Scientist: The target is a winged helix DNA-binding protein from Actinomycetes: MSDPHPTVGLDDTVHQRTRLGILALLRSGVSMEFGALRDTLHLTDGNLNRHIKVLDEAGLIEGSRTTGRGRPRTWFTITEAGRAALDTELTALRALIAAAEE

The starting binder is a nanobody, numbered sequentially along its chain: QVQLVESGGGLVQAGGSLRLSCAASGRTSSITVMGWFRRAPGKEREFVATITWSNGITFYTDSVKGRFTISRDHAKNTVSLQMNSLRPEDTAVYYCAARVRNDDGDTRGKFKYWGQGTRVTVSA

A model of the two together, with the target as the first chain:
């Protein structure tokens, strides 16, 4: 009885270049501000907003806004579900790399 | 506001199955994600499974993958957790939780609403 192919463990919500990058940056539980994410990943505002919306609607990240004086800033952190989803993705990727190098 | 009521817990032998159900009422149109969490005696509450309300995308903690299935019923505003191949380490109080859209523009993604819990005991 053989194990399923590693690609079975890849998830369409996580397995997207930008969204994988966002989750990886946030994996430790660190909070990152919108502009910092944008700049680190070399994205436009619109592109980042689109992917943030997908991750937020999936429950994989959460955001908070600082209020008060000046412009509001939005900070993002990974949720427990997001960390689990990323870790599953990483396990599948390691298995895929191993299979390809045989 | 949203109220959540769990049901379906009980005592089962290892290798057995249970199905948990959670009924949501109140302002249910604001729900974006529902999920199940669990707390074993002496431990912190941990993530088990979530499902997005609009399009049914699911996420699971590693220890339950392949054994547990979360599903939703839009018409009844319920989420269910089918638990197969149960193990003693699955013993816990299981909580239903709901994440809602924030109407004031704050995108905080916390699970704001929680049920009172239903106990699952898996005997060796």

Colleague: All structures and binding effects here are inferred by computation, not measured.

Scientist: With asparagine in place of the binder's Phe59, is the first trial expected to keep, gain or lose binding?

Colleague: It is predicted to lose a great deal. In the starting design, this CDR2 ring rests against the target's Ala58, Leu60 and Ala85, while the variant has no reliable bound arrangement. A small polar amide probably cannot cover that nonpolar patch. The start remains our baseline.

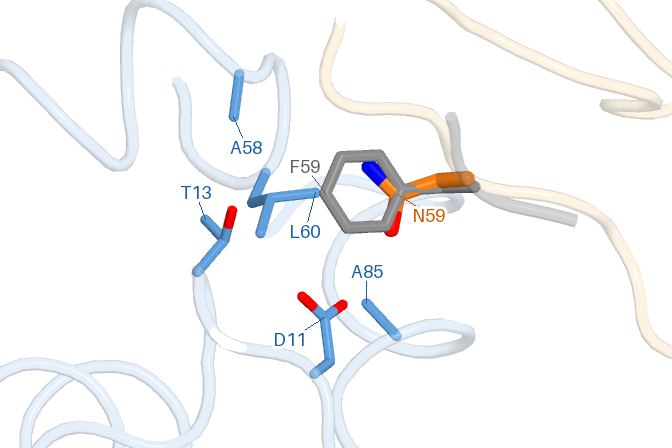
Asparagine in place of binder Phe59, with the old side chain gray, the new one orange, and target residues including Ala58, Leu60 and Ala85 blue. The close-ups each come from a single predicted structure, whose polar contacts are dashed; a bond that most other predictions lack is treated as absent in the text.

Scientist: True or false: tyrosine in place of the binder's Thr52 would favor binding.

Colleague: False; predicted binding falls sharply. Thr52, also in CDR2, sits against the target's Ala58, and with tyrosine the binder cannot be placed with confidence. There may be too little room for a ring against that helix.

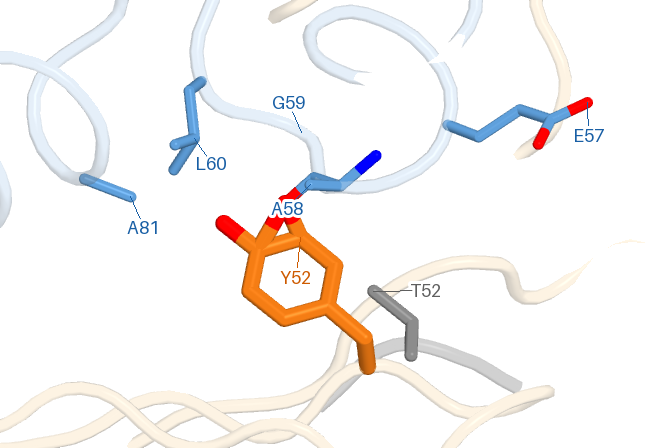
Tyrosine in place of binder Thr52, with target Glu57, Ala58 and Gly59.

Scientist: What consequence does glycine in place of the binder's Thr50 have?

Colleague: Binding is computed to become much weaker. This CDR2 threonine only grazes the target's Ala81, yet no dependable complex emerges without it. So faint a contact does not explain the loss.

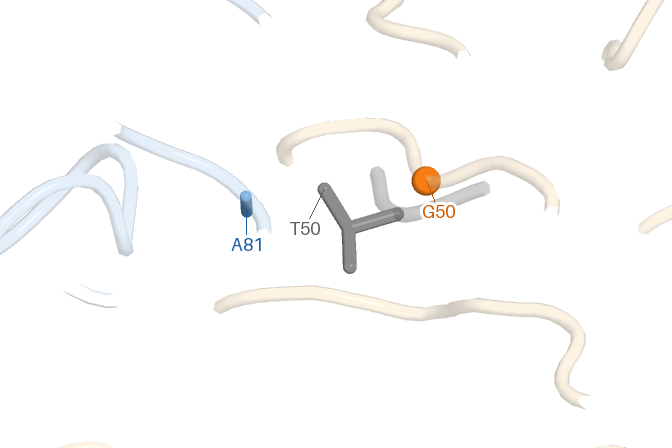
Glycine in place of binder Thr50, with target Ala81.

Scientist: Does valine in place of that same Thr50 leave the target bound more firmly?

Colleague: No, far less firmly in the prediction, again without a convincing complex. Valine keeps threonine's branched shape but has a methyl for its hydroxyl. Since glycine also lacks the hydroxyl, that group may help organize the binder's own surface. The baseline is still the start.

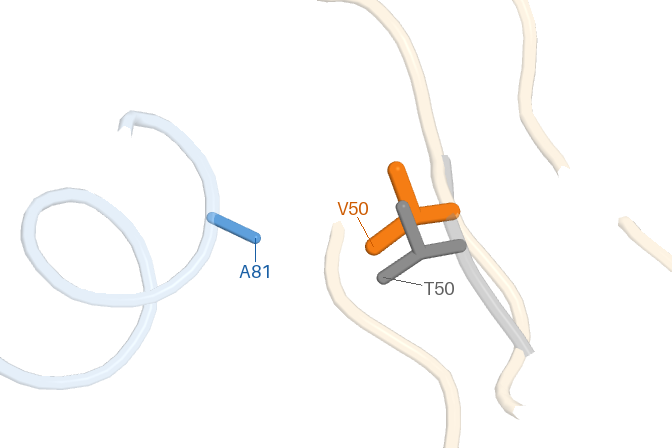
Valine in place of binder Thr50, with target Ala81.

Scientist: What happens when the binder carries lysine in place of Arg108?

Colleague: Predicted binding deteriorates, so arginine stays. This CDR3 residue makes a backbone-to-backbone hydrogen bond with the target's Gly63, whereas lysine merely brushes target Gly63 and Asp56. The charge is unchanged, so side-chain shape may influence how the loop lies against the target's strand.

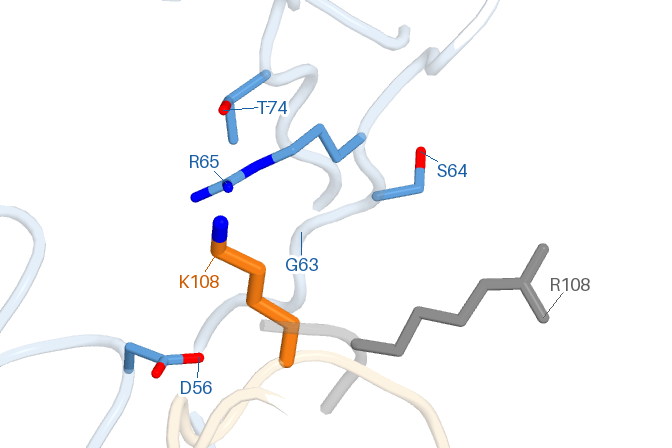
Lysine in place of binder Arg108, with target Asp56, Gly63 and Arg65.

Scientist: With histidine in place of Thr32 and valine in place of Thr52, should the binder keep, gain or lose binding?

Colleague: It is expected to gain, and both swaps enter the baseline. In CDR1, His32 hydrogen-bonds to the target's Glu57, which threonine hardly reaches. Val52 keeps the contact with target Ala58, and its compact, nonpolar shape plausibly fits where tyrosine does not. Elsewhere, binder Arg101 gains a salt bridge to Glu57, while binder Arg108 loses its backbone bond to Gly63. Neither swap can be credited alone.

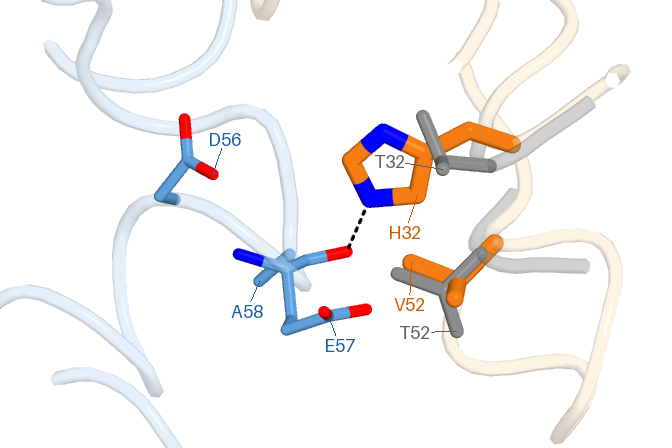
Histidine in place of binder Thr32 and valine in place of Thr52, with target Asp56, Glu57 and Ala58.

Scientist: True or false: on this new baseline, asparagine in place of Phe59 together with arginine in place of Gly109 would favor binding.

Colleague: False; the pair is predicted to disfavor it strongly and is dropped. Binder Phe59 now lies against target Thr13 as well as Ala58, Leu60 and Ala85, and Gly109 in CDR3 skims target Asp56 and Glu62. The variant has no trustworthy placement. Asparagine alone is already damaging in the starting design, so this trial says little about the arginine.

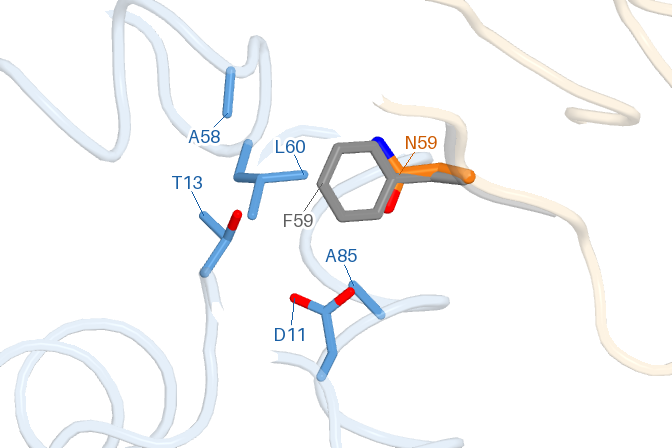
Asparagine in place of binder Phe59, laid onto the earlier design's pose, with target Thr13, Ala58, Leu60 and Ala85.

Scientist: What follows from giving the binder leucine in place of Val33 and arginine in place of Phe59?

Colleague: Modelled binding becomes much weaker, and neither swap is kept. Val33 in CDR1 sits at the fringe of target Glu57, Ala58 and Gly59, and the variant's contacts are too uncertain to read. Putting a charge on the nonpolar patch under Phe59 is a plausible cause, though the larger leucine may contribute.

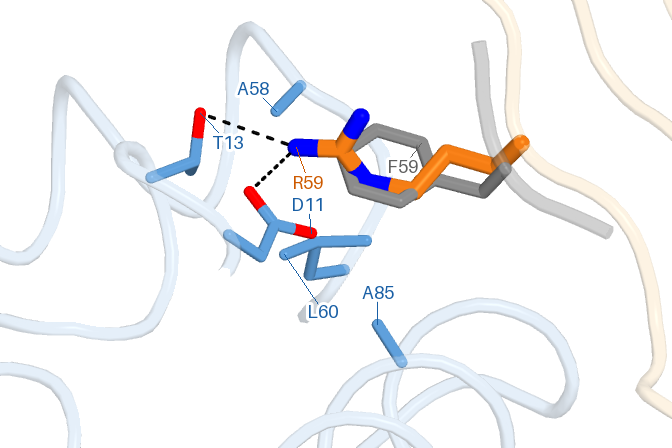
Arginine in place of binder Phe59, with target Ala58, Leu60 and Ala85.

Scientist: Is the target held more firmly with lysine in place of the binder's Gly109?

Colleague: No, far less firmly, by the prediction, so glycine stays. The nearby target Asp56 and Glu62 might seem good partners for lysine, but no credible complex results. Perhaps the loop has little space for a side chain here, or needs a backbone shape that glycine adopts easily.

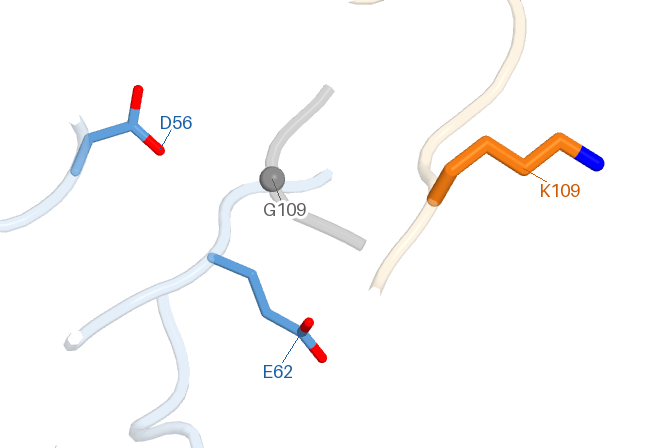
Lysine in place of binder Gly109, laid onto the earlier design's pose, with target Asp56 and Glu62.

Scientist: What happens to binding with valine in place of the binder's Phe59?

Colleague: It is predicted to deteriorate badly, with no well-defined docking, and Phe59 stays. Valine is nonpolar, so that property alone seems insufficient. Spanning target Thr13, Ala58, Leu60 and Ala85 probably takes the breadth of a ring.

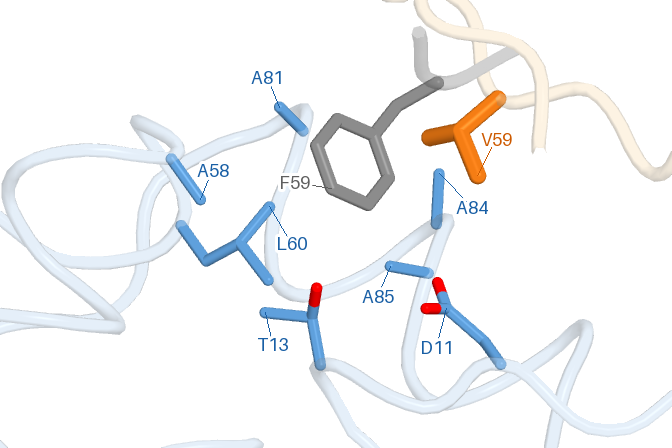
Valine in place of binder Phe59, with target Thr13, Ala58, Leu60 and Ala85.

Scientist: Is a binder with lysine in place of Ile57 expected to keep, gain or lose binding?

Colleague: It is expected to gain a great deal, and it becomes the baseline. The CDR2 isoleucine scarcely meets target Thr13, whereas lysine forms a salt bridge with Asp11 in the same target loop. A polar side chain seems better suited beside this acidic stretch. The gain comes even though the binder's framework Asp62 loses its hydrogen bond to target Thr88.

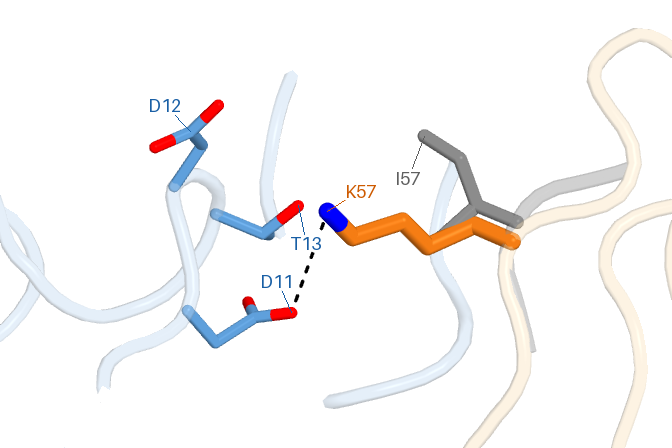
Lysine in place of binder Ile57, with target Asp11, Asp12 and Thr13.

Scientist: True or false: proline in place of the binder's Gly109 would favor binding.

Colleague: False; it is computed to disfavor binding and is not kept. Glycine here lightly touches target Glu62 and Gly63, and proline only Glu62. Binder His32 and Arg108 pick up contacts with target Asp56, but binder Arg101 loses its salt bridge to Glu57. Proline's rigidity may rearrange the loop, which fits the idea that this position needs glycine's small size or flexibility.

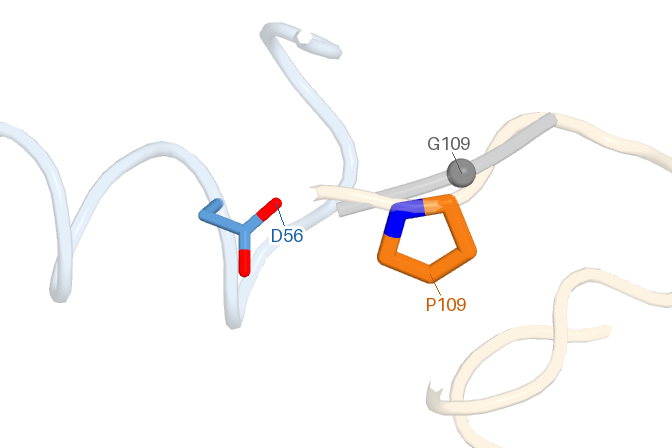
Proline in place of binder Gly109, with target Asp56.

Scientist: What consequence do asparagine in place of Lys57 and histidine in place of Thr107 have for the binder?

Colleague: Essentially none for predicted binding, so the baseline stands. Asn57 gives up the salt bridge to target Asp11 and just brushes Thr13. In CDR3, His107 loses threonine's hydrogen bond to target Asp56 and finds no lasting partner, while binder Arg99 gains contact with target Gly59. The contacts do not readily explain the level result. Perhaps part of lysine's benefit comes from removing isoleucine, or these two swaps offset each other.

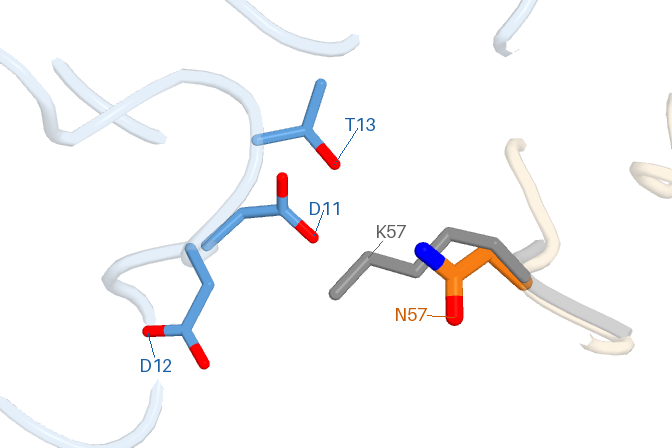
Asparagine in place of binder Lys57, with target Asp11, Asp12 and Thr13.

Scientist: Does arginine in place of the binder's Ser54 leave the target bound more firmly?

Colleague: No, about as firmly in the model, and serine stays. At this CDR2 position, both residues make only glancing contact with target Glu57. The added positive charge forms no salt bridge, which may be why it brings nothing.

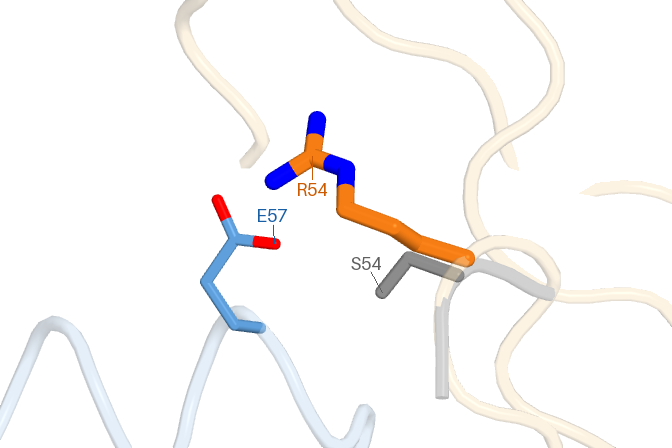
Arginine in place of binder Ser54, with target Glu57.

Scientist: What happens when the binder carries serine in place of Arg101?

Colleague: Binding is expected to deteriorate, so the swap is set aside. This CDR3 arginine forms a salt bridge with target Glu57, and the short, neutral serine has no stable contact with the target. The lost charge pair is the likely cost.

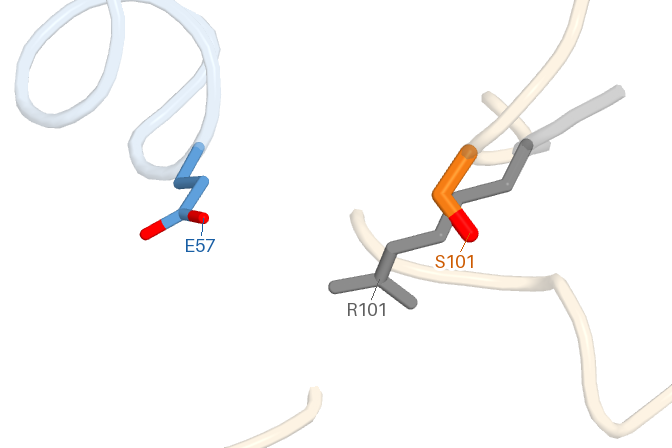
Serine in place of binder Arg101, with target Glu57.

Scientist: With glutamate in place of Lys110, should the binder keep, gain or lose binding?

Colleague: It is predicted to lose binding, and lysine stays. Lys110 in CDR3 lies along target Glu62 and forms a salt bridge with it. Glutamate holds no steady contact, plausibly because the two acids repel. Binder Arg99 gains contact with target Gly59, and the backbone of binder Gly109 bonds to target Asp56, but these apparently do not compensate.

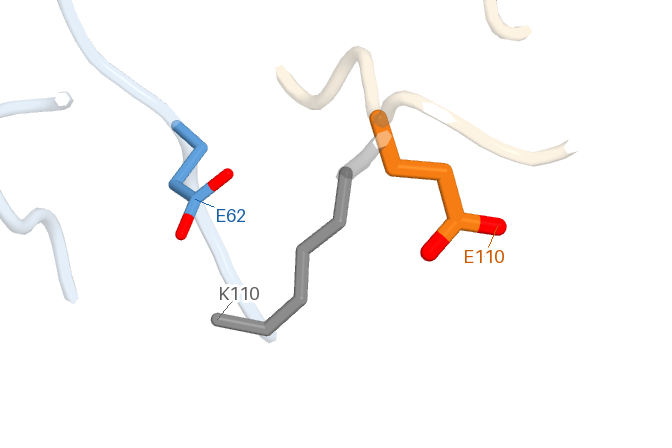
Glutamate in place of binder Lys110, with target Glu62.

Scientist: True or false: tyrosine in place of the binder's Arg108 would favor binding.

Colleague: True, as modelled, and tyrosine joins the baseline. Arginine sits close to the like-charged target Arg65. Tyrosine instead nestles against target Ile52, Asp56, Gly63, Thr74 and Phe76. It probably both relieves repulsion and covers a partly nonpolar surface, which lysine is ill-suited to do. Elsewhere, binder Ser54 gains a hydrogen bond to target Glu57, binder Arg99 meets target Gly59, and binder Arg101 adds a salt bridge to target Asp56.

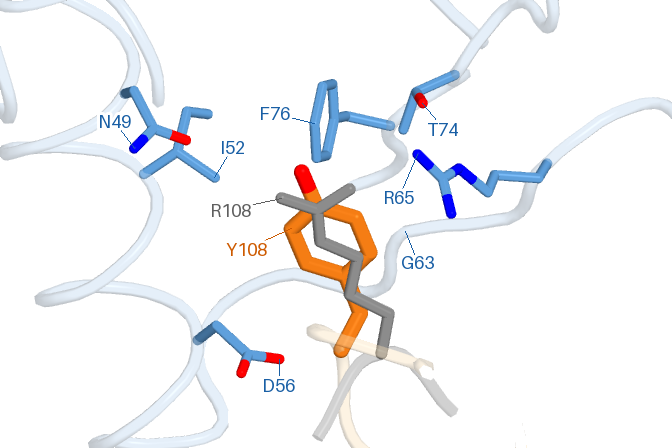
Tyrosine in place of binder Arg108, with target Ile52, Asp56, Gly63, Arg65, Thr74 and Phe76.

Scientist: What consequence does tyrosine in place of the binder's His32 have?

Colleague: Computed binding becomes weaker, so histidine stays. His32 rests on target Glu57 and hydrogen-bonds to its backbone. Tyrosine touches both Glu57 and Asp56 and bonds to Asp56 instead. Binder Ser54 loses its bond to Glu57, and binder Tyr108 loses contact with target Gly63 while gaining a hydrogen bond to target Asn49. The larger ring may nudge the neighboring loops into a poorer fit.

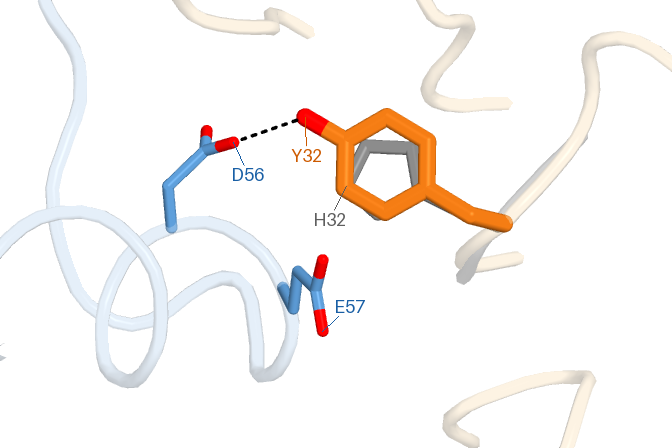
Tyrosine in place of binder His32, with target Asp56 and Glu57.

Scientist: Which design ranks best overall?

Colleague: The binder carrying His32, Val52, Lys57 and Tyr108. It is predicted to bind far better than the start, with a confidently modelled interface.

Its sequence is: QVQLVESGGGLVQAGGSLRLSCAASGRTSSIHVMGWFRRAPGKEREFVATIVWSNGKTFYTDSVKGRFTISRDHAKNTVSLQMNSLRPEDTAVYYCAARVRNDDGDTYGKFKYWGQGTRVTVSA

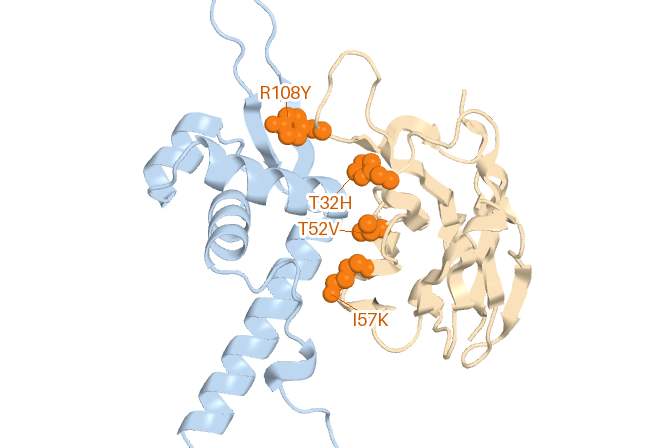
The whole final complex, with the target pale blue, the binder pale orange, and side chains that differ from the start as orange spheres.

Scientist: What does this target want from a binder?

Colleague: The predictions favor two aromatic anchors on the binder: Phe59 over target Ala58, Leu60 and Ala85, and Tyr108 against the surface around target Ile52, Thr74 and Phe76. A compact residue such as valine suits binder position 52.

They also favor positive charges and hydrogen-bond donors facing the target's acids. Binder Arg99 pairs with target Asp56 and bonds to the backbone of Asp56 and Ile61, while binder Arg101 bridges to both Asp56 and Glu57. The binder's His32 and Ser54 hold Glu57, and its Gly109 backbone bonds to Asp56. Binder Lys57 reaches target Asp11, although that salt bridge may be dispensable. From the framework, Phe47 lies against target Glu80 and Ala81, and Lys65 bonds to target Thr88.

On the binder, the predictions argue against a small or polar residue at 59, tyrosine at 32 or 52, a positive charge at 108 and a negative one at 110. They favor leaving Thr50, Arg101 and Gly109 alone. Thr50 and Gly109 suggest that a residue can matter greatly even when it has little contact with the target.